Side-chain substitutions in a nanobody designed against a ParE toxin

A protein surface that mixes aliphatic and charged side chains sets a binder two tasks: keeping water away from the former while leaving the latter solvated or paired. The site considered here, formed mainly by helices and a strand, is such a surface on the ParE toxin of a Bacteroidota parDE type II toxin-antitoxin system. All structures and binding effects below are model predictions, and experiments might show otherwise.

Target sequence: MKSYKIKIKDEALVDILNITDWYNERVPNLGLKFQKNTRLQINTLKHNAYSFAIRYKDVRCTLVKKFPFLIHYIIDEDNKVVNVYAIIHTSRNPKIWERKTKK

Starting nanobody (VHH, 121 residues): EVQLVESGGGLVQAGGFLRLSCELRGSILSLYGIAWFRQAPGKEREFVAGMNRQTYYAEFVKGRFTISRDNAKSTVYLQMSSLKPEDTAIYFCARYLPYDAVSQPEDADYWGRGTQVTVSS

The predicted pose of the binder on its target:
């Protein structure tokens, strides 16, 4: 099986941290569960990045288990890297997704 | 692109001090953890000190080294004092996601090229 290196863009990391803080402010330790599940789902992309369809342009999405957030990523096949660009709530308008993840 | 650039190494007499710098380029330092490792000739790379929300030190440091960061300069420092010949090594910095343990070399996502520290007796 192909194995990819994961690169998380600064903006995606900011998304993760902001969502973590948001959940922790409302329910103790819930943001930590969100962060753990996000880390776990991102790590699966080392081996299954092609398992999720392209949703717009060259960006693929996969769901954070048990949370309403999508991980937006692009595969750089030449360098064997999965670039994670954003973590966005599933209810956000798809046109906003395209603007937020423009190269 | 993301780069870690070490500097501040050199030759120093035993008992002396040095301040190593690790500049993170192409990224926002405050989002990440940073650790220092060292490698002497013929030896394995070993953890020296690291920081994310907290600071961590290897046992052999025994209060002789202090790690700090300056986010405005995008730089993490290793202040080394009471240097011993045993501290002679190439010192590397490494970057970590904030939720990774900073003492595990396999968890680092970027490494610097290192800076030589030589402590003469």
């Amino acid at each position: 099986m192909k194995s990819y290196k994961i690169k998380i863009k600064d903006e995606a990391l900011v998304d993760i941290l902001n969502i973590t803080d948001w959940y922790n402010e409302r329910v103790p330790n819930l943001g930590l569960k969100f962060q753990k599940n996000t880390r776990l789902q991102i790590n699966t992309l080392k081996h299954n990045a092609y398992s999720f369809a392209i949703r717009y342009k060259d960006v693929r999405c996969t769901l954070v288990k048990k949370f309403p957030f999508l991980i937006h990523y692009i595969i750089d096949e030449d360098n064997k890297v999965v670039n994670v660009y954003a973590i966005i709530h599933t209810s956000r308008n798809p046109k906003i997704w395209e603007r937020k993840t423009k190269k | 692109e993301v780069q870690l650039v070490e500097s501040g190494g050199g030759l120093v007499q035993a008992g002396g001090f040095l301040r190593l710098s690790c500049e993170l380029r192409g990224s926002i330092l405050s989002l990440y953890g940073i650790a220092w490792f060292r490698q002497a000739p013929g030896k394995e790379r070993e953890f020296v000190a690291g920081m994310n929300r907290q600071t961590y030190y290897a046992e052999f440091v025994k209060g002789r080294f202090t790690i700090s960061r300056d986010n405005a300069k995008s730089t993490v420092y290793l202040q080394m004092s009471s240097l011993k010949p045993e501290d002679t090594a190439i010192y590397f910095c490494a970057r970590y996601l904030p939720y990774d343990a900073v003492s595990q070399p396999e968890d680092a996502d970027y490494w610097g090229r290192g800076t030589q520290v030589t402590v003469s007796s």

Numbering runs sequentially along each chain and follows no antibody scheme. Substitutions are always in the binder. Each mutant is made from and compared with the parent, the best design up to that point. The starting nanobody has no reliably predicted position on the toxin, so its residues have no assignable contacts.

The first mutant combines L31F in CDR1 with D109E/Y110W in CDR3. Adding these substitutions should make binding weaker. Each enlarges a side chain while broadly keeping its character, and the binding mode remains undefined.

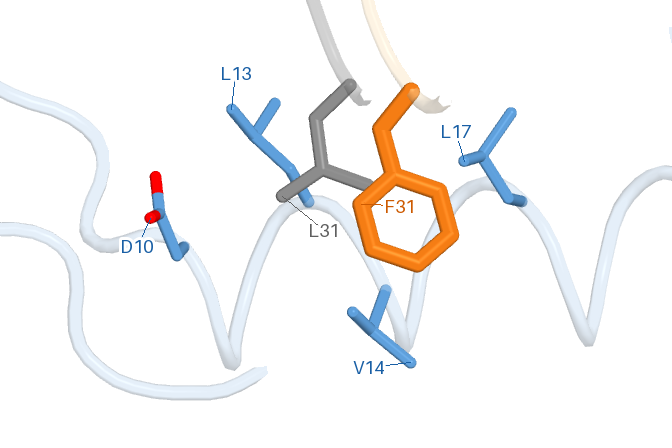
L31F, with the old side chain in gray, the new one in orange, and target D10, L13, V14 and L17 in blue. Only one of the repeated predictions is pictured each time, with dashes for its possible hydrogen bonds; the description keeps to bonds found in a majority of the models.

S27N/L31E/Y99H/Y110L puts an acid in place of a CDR1 leucine, lengthens a nearby serine and replaces two CDR3 tyrosines. When it is modeled, the complex is destabilized. No dependable geometry emerges to explain why.

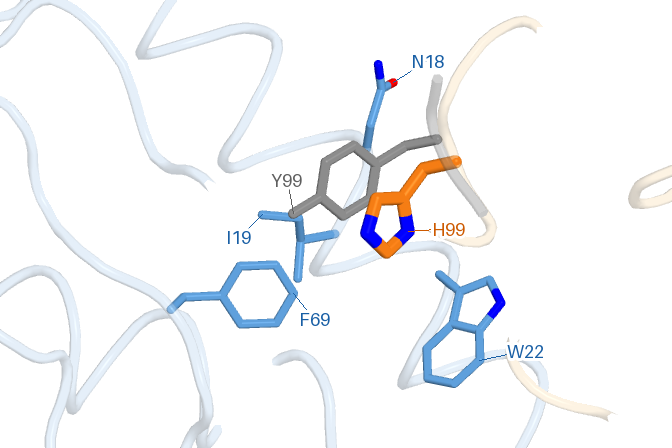
Y99H, with the parent laid onto the mutant's pose, and target N18, I19, W22 and F69.

Y99L alone exchanges an aromatic ring in CDR3 for a smaller aliphatic group. Binding to the target drops, per the model. In this background, leucine at 99 is not enough to settle the nanobody on the toxin.

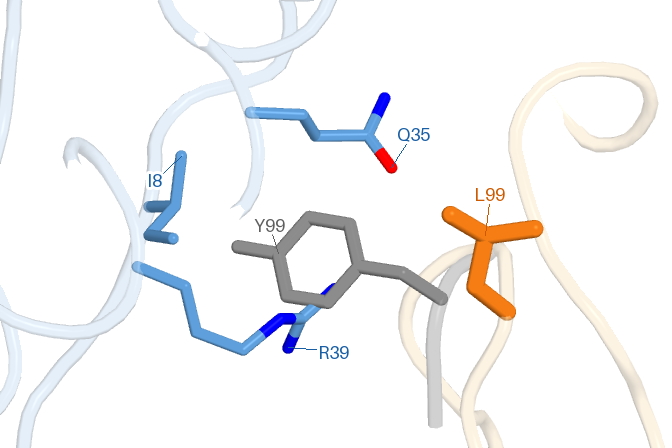
Y99L with target I8, Q35 and R39.

Y32F removes only the hydroxyl of a CDR1 tyrosine. This mutant is predicted to bind less tightly than the parent, and its placement is again uncertain.

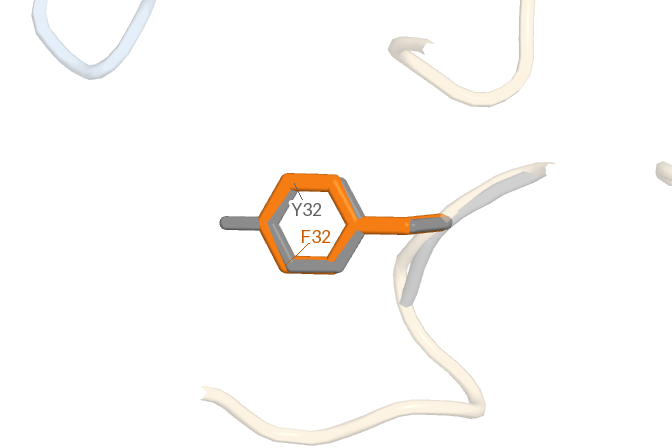
Y32F, with the parent laid onto the mutant's pose and no target residue near enough to draw.

L31M/Y32R/Y99Q/D100Q brings methionine and arginine into CDR1 and a pair of glutamines into CDR3. Together they should weaken binding. The net charge becomes more positive, but no trustworthy contacts appear.

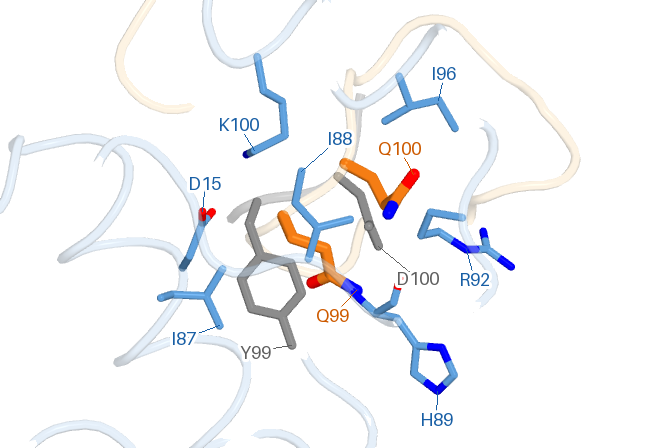
Y99Q/D100Q, with the parent laid onto the mutant's pose, and target D15, I87, I88, H89, R92, I96 and K100.

S27G deletes a small polar side chain from CDR1. The modeled complex is destabilized. Glycine generally loosens a loop, although the structure is too uncertain to show whether that matters here.

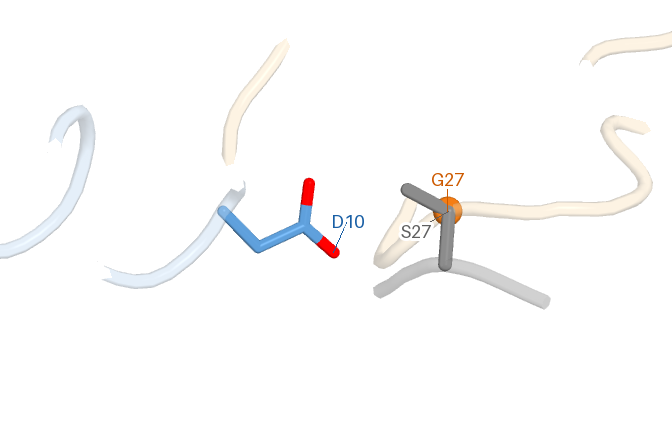
S27G with target D10.

S27T/I28S/Y32F alters CDR1 only, adding a methyl at 27, making 28 polar and removing the hydroxyl at 32. Predicted binding drops, and the orientation of the nanobody stays unresolved.

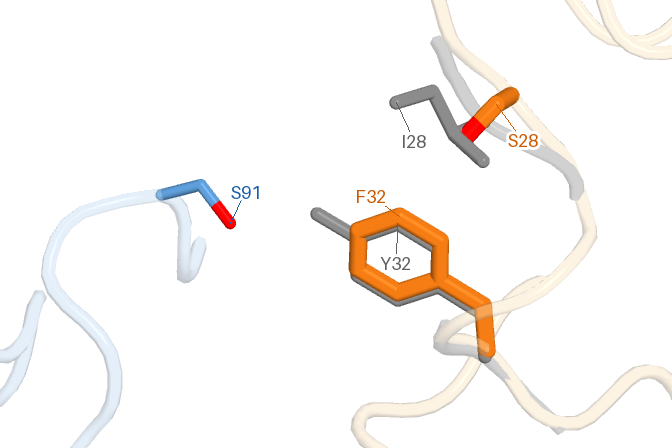
I28S/Y32F, with the parent laid onto the mutant's pose, and target S91.

Y32F/Y99Q/D109E pairs the same phenylalanine with an amide and a longer acid in CDR3. The mutant is expected to bind less tightly than the parent, with no credible interface to interpret. The starting sequence remains the parent.

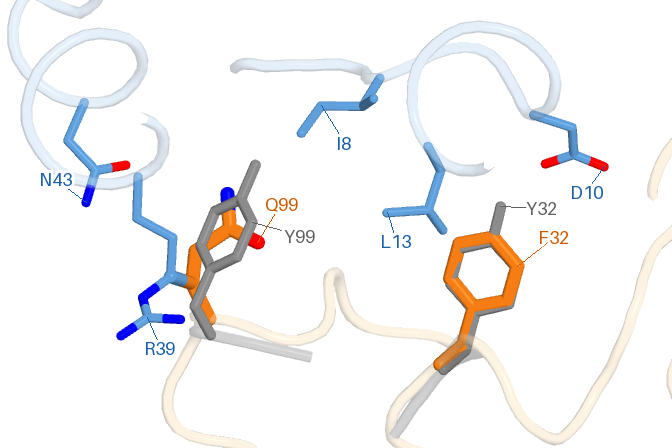
Y32F/Y99Q, with the parent laid onto the mutant's pose, and target I8, D10, L13, R39 and N43.

Y32R alone replaces the CDR1 tyrosine with a long, positively charged side chain. Adding it should make binding tighter, and this mutant becomes the parent. The nanobody now takes a defined position, in which R32 forms a salt bridge with target D10, hydrogen bonds to the backbone of target I8 and lies against target L13. Arginine probably suits this spot because its guanidinium can serve both a carboxylate and a backbone carbonyl while its stem covers a leucine. The same substitution was part of L31M/Y32R/Y99Q/D100Q, so accompanying changes can evidently cancel its benefit.

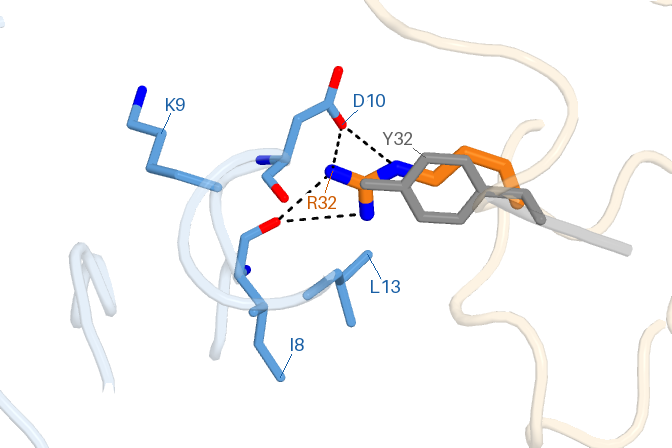
Y32R with target I8, K9, D10 and L13.

L97E/P98F/Y99L rewrites a run of CDR3. In the parent, L97 rests on target I8, P98 rests on target L13, and Y99 only grazes target Q35 and R39. When the substitutions are modeled, the complex is stabilized, and all three are carried forward.

The nanobody shifts, and F98 reaches across target I8, L13, I16, Q35 and R39, with a backbone hydrogen bond to R39. E97 still meets target I8, and L99 leans on target R39. Elsewhere, binder I28 gains target L13, binder L31 moves from target D10 and V14 to I16 and L17, and binder Y110 leaves target K7. Fuller burial of the aliphatic patch by the phenyl ring is a plausible reason, though no mutant isolates it. Y99L, unfavorable alone in the starting sequence, is at least tolerated in this company.

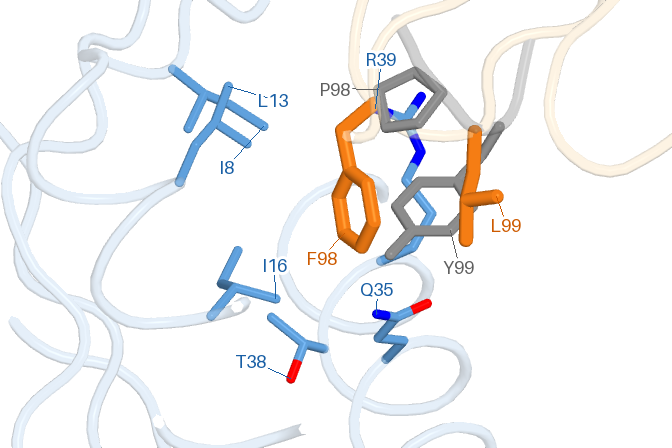
P98F/Y99L, with the parent laid onto the mutant's pose, and target I8, L13, I16, Q35, T38 and R39.

R53K/E97Q/F98W/L99I exchanges each residue for a close relative. Binder R53, in CDR2, only brushes target L32 and Q35, while E97, F98 and L99 hold the contacts just described. Binding drops, per the model, and the parent is kept. In a shifted pose, Q97 hydrogen bonds to the backbone of target I6 and I8, and Y110 to target K7. W98 gains target I42 but loses L13, Q35 and the hydrogen bond to R39, and neither K53 nor I99 keeps a lasting contact. CDR1 also gives up packing on target L13 and I16 as binder L31 returns to target D10 and V14. The added hydrogen bonds apparently do not repay the poorer coverage of the nonpolar center.

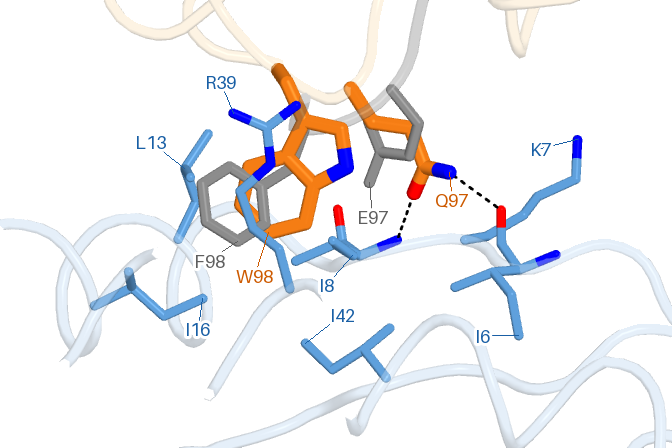
E97Q/F98W with target I6, K7, I8, L13, I16, R39 and I42.

Q54K/E97Y/D100S/D107E changes E97, which sits on target I8, and D100, which pairs with target R39, along with two residues that lack a persistent partner. The mutant is predicted to bind far less tightly than the parent and can no longer be placed reliably. Losing acids near basic target residues, or crowding at 97, could contribute, but there are no dependable contacts to distinguish these ideas.

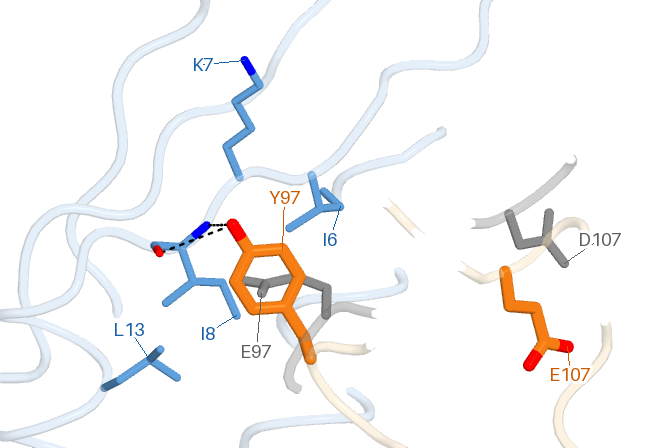
E97Y/D107E with target I6, K7, I8 and L13.

I28R/Y96S/D100N/Y110D redistributes charge across CDR1 and CDR3. In the parent, I28 touches target D10 and L13 and makes a backbone hydrogen bond to D10, while binder D100 pairs with target R39. Y110 skims target K7, and Y96 has no regular contact. Adding these substitutions should tighten binding, and the mutant becomes the parent.

The pose adjusts, with new salt bridges from R28 to target D10 and from D110 to target K5. The unchanged binder R53 now pairs with target D21 and lies on L17, and binder L31 trades target I16 for V14. N100 stays against target R39 without the charge pair, and S96 remains unengaged. Binder S27 loses its hydrogen bond to target D10, and F98 loses target L13. Matching charges around the rim of the site seems to outweigh these losses, although no single substitution can be credited.

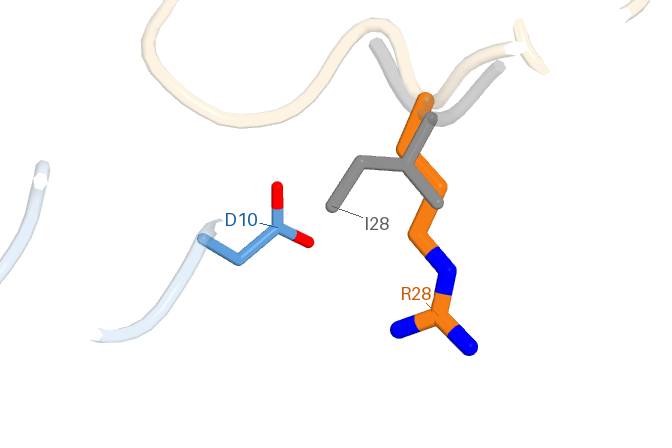
I28R, with the parent laid onto the mutant's pose, and target D10.

G26Q/R32Y/E97F/L99W introduces a glutamine and three aromatic residues. In the parent, G26 has no stable partner, R32 engages target I8, D10 and L13, E97 lies along target K7 and I8 and hydrogen bonds to the I8 backbone, and L99 covers target L13, I16 and Q35. When the mutant is modeled, the complex is strongly destabilized. Nonpolar contact is plentiful: F97 and W99 both meet target I8 and L13, and W99 also reaches I16 and R39. However, Y32 offers target D10 a hydrogen bond in place of a salt bridge, Q26 hardly reaches that acid, and binder R28 lets go of it. The hydrogen bonds to the target I8 backbone also vanish. Aromatic packing, it seems, cannot replace this polar network.

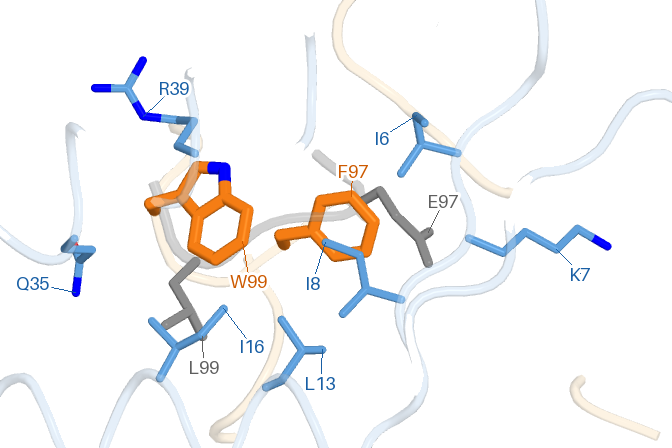
E97F/L99W with target I6, K7, I8, L13, I16, Q35 and R39.

S30N/R32V/E97W/N100W again replaces the residues bonded to the target I8 backbone, together with S30, at the fringe of target D10, and N100, on target R39. Computed binding drops sharply. W97 spreads over target I6, I8, R39, I42, N43 and K46, and W100 stays on R39, but V32 scarcely reaches target L13 and N30 holds nothing. Binder F98 loses target I8, and binder L31 and R53 both lose target L17. Valine cannot reproduce the polar bonds of arginine, and the indole at 97 may compete with its neighbor F98.

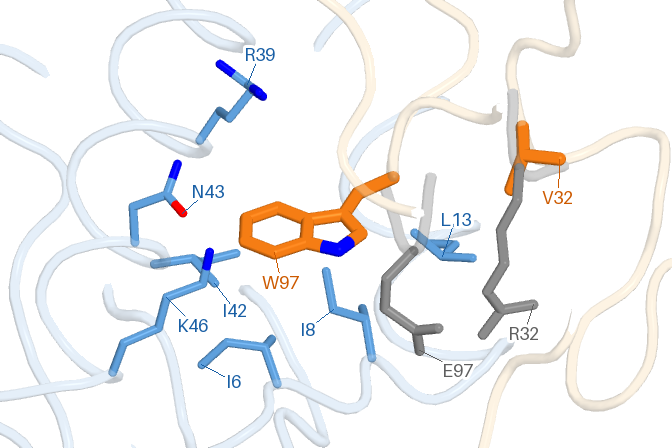
R32V/E97W with target I6, I8, L13, R39, I42, N43 and K46.

L31T/R53K/D110T touches every CDR. The parent's L31 covers target L13, V14 and L17, its R53 engages target L17 and D21, and its D110 pairs with target K5. This mutant is expected to bind far less tightly than the parent, and its binding mode is unresolved. Threonine offers less nonpolar surface than leucine and lacks the charge of aspartate, while lysine keeps the charge of arginine but not its flat shape. Several anchors may therefore weaken at once.

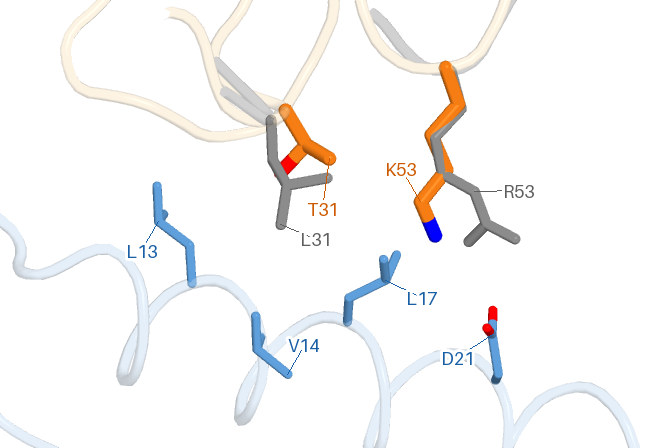
L31T/R53K, with the mutant laid onto the parent's pose, and target L13, V14, L17 and D21.

S30E/L99I/D107N changes L99, seated on target L13, I16 and Q35, and two marginal residues, S30 near target D10 and D107 near target R39. These substitutions should make binding much weaker. No reliable pose remains, so any explanation is tentative: E30 may repel target D10, the β-branched isoleucine may fit poorly, and N107 removes a charge near target R39.

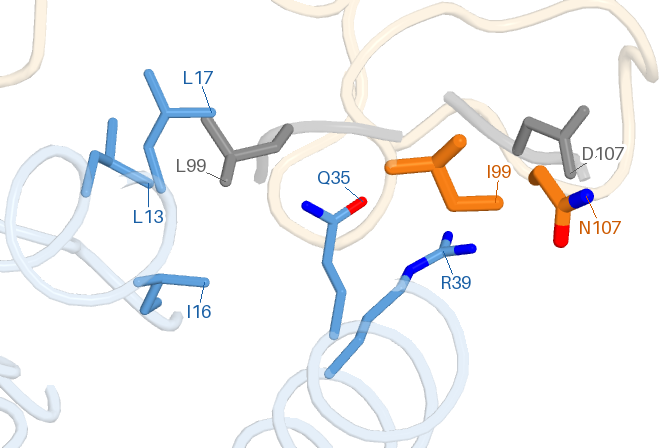
L99I/D107N, with the mutant laid onto the parent's pose, and target L13, I16, L17, Q35 and R39.

D107Y alone puts an aromatic ring in place of the CDR3 aspartate that makes glancing contact with target R39. The modeled complex is greatly destabilized and loses its defined geometry. So slight a contact does not explain so large an effect. The aspartate may support the shape of CDR3 or provide a well-placed negative charge, which would also fit the poor predictions for the mutants containing D107E and D107N.

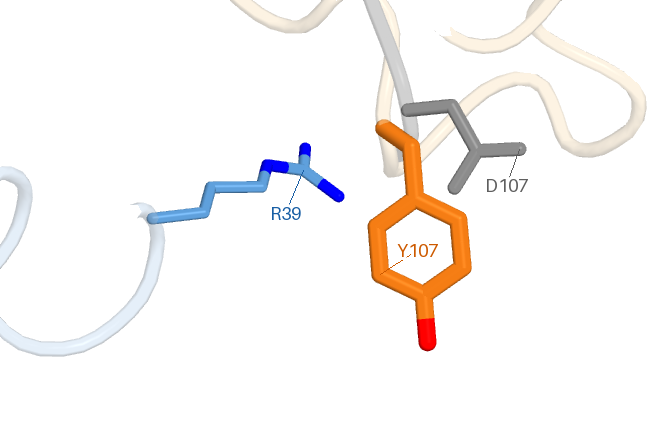
D107Y, with the mutant laid onto the parent's pose, and target R39.

The best design overall is the starting nanobody with I28R/Y32R/Y96S/L97E/P98F/Y99L/D100N/Y110D. It is predicted to bind far better than the start, through a confidently modeled interface.

Final sequence: EVQLVESGGGLVQAGGFLRLSCELRGSRLSLRGIAWFRQAPGKEREFVAGMNRQTYYAEFVKGRFTISRDNAKSTVYLQMSSLKPEDTAIYFCARSEFLNAVSQPEDADDWGRGTQVTVSS

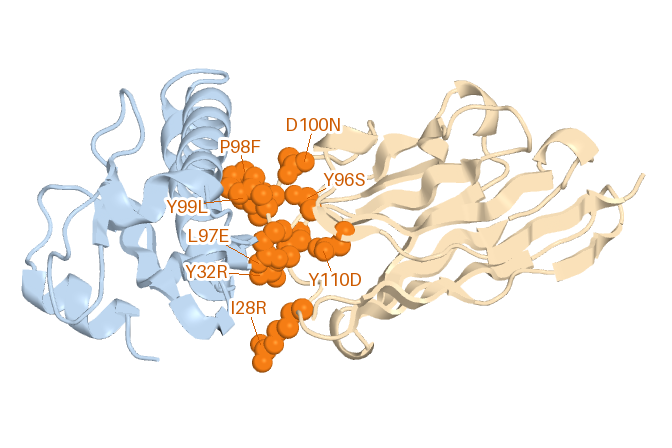
The final complex, with the target in pale blue, the binder in pale orange and side chains that differ from the start as orange spheres.

For this target, the predictions favor a fitted nonpolar center surrounded by complementary charges. Arginine at binder position 32 has the most direct support, linking target D10, L13 and the I8 backbone. In the center, the favored design uses phenylalanine at 98 against target I8, I16, Q35, R39 and I42, leucine at 99 against target L13, I16 and Q35, and leucine at 31 against target L13, V14 and L17. On the acidic side, arginines at 28 and 53 meet target D10 and D21. On the basic side, binder D110 and framework E1 pair with target K5 and K7, respectively, while E97 follows the target strand and N100 rests on target R39. Most of these preferences come from grouped substitutions or modeled contacts and are best read as a set.

The predictions disfavor combinations that remove R32, place an aromatic residue at 97, or include the seemingly mild R53K or L99I. They also favor keeping aspartate at 107, even though it makes almost no contact with the toxin.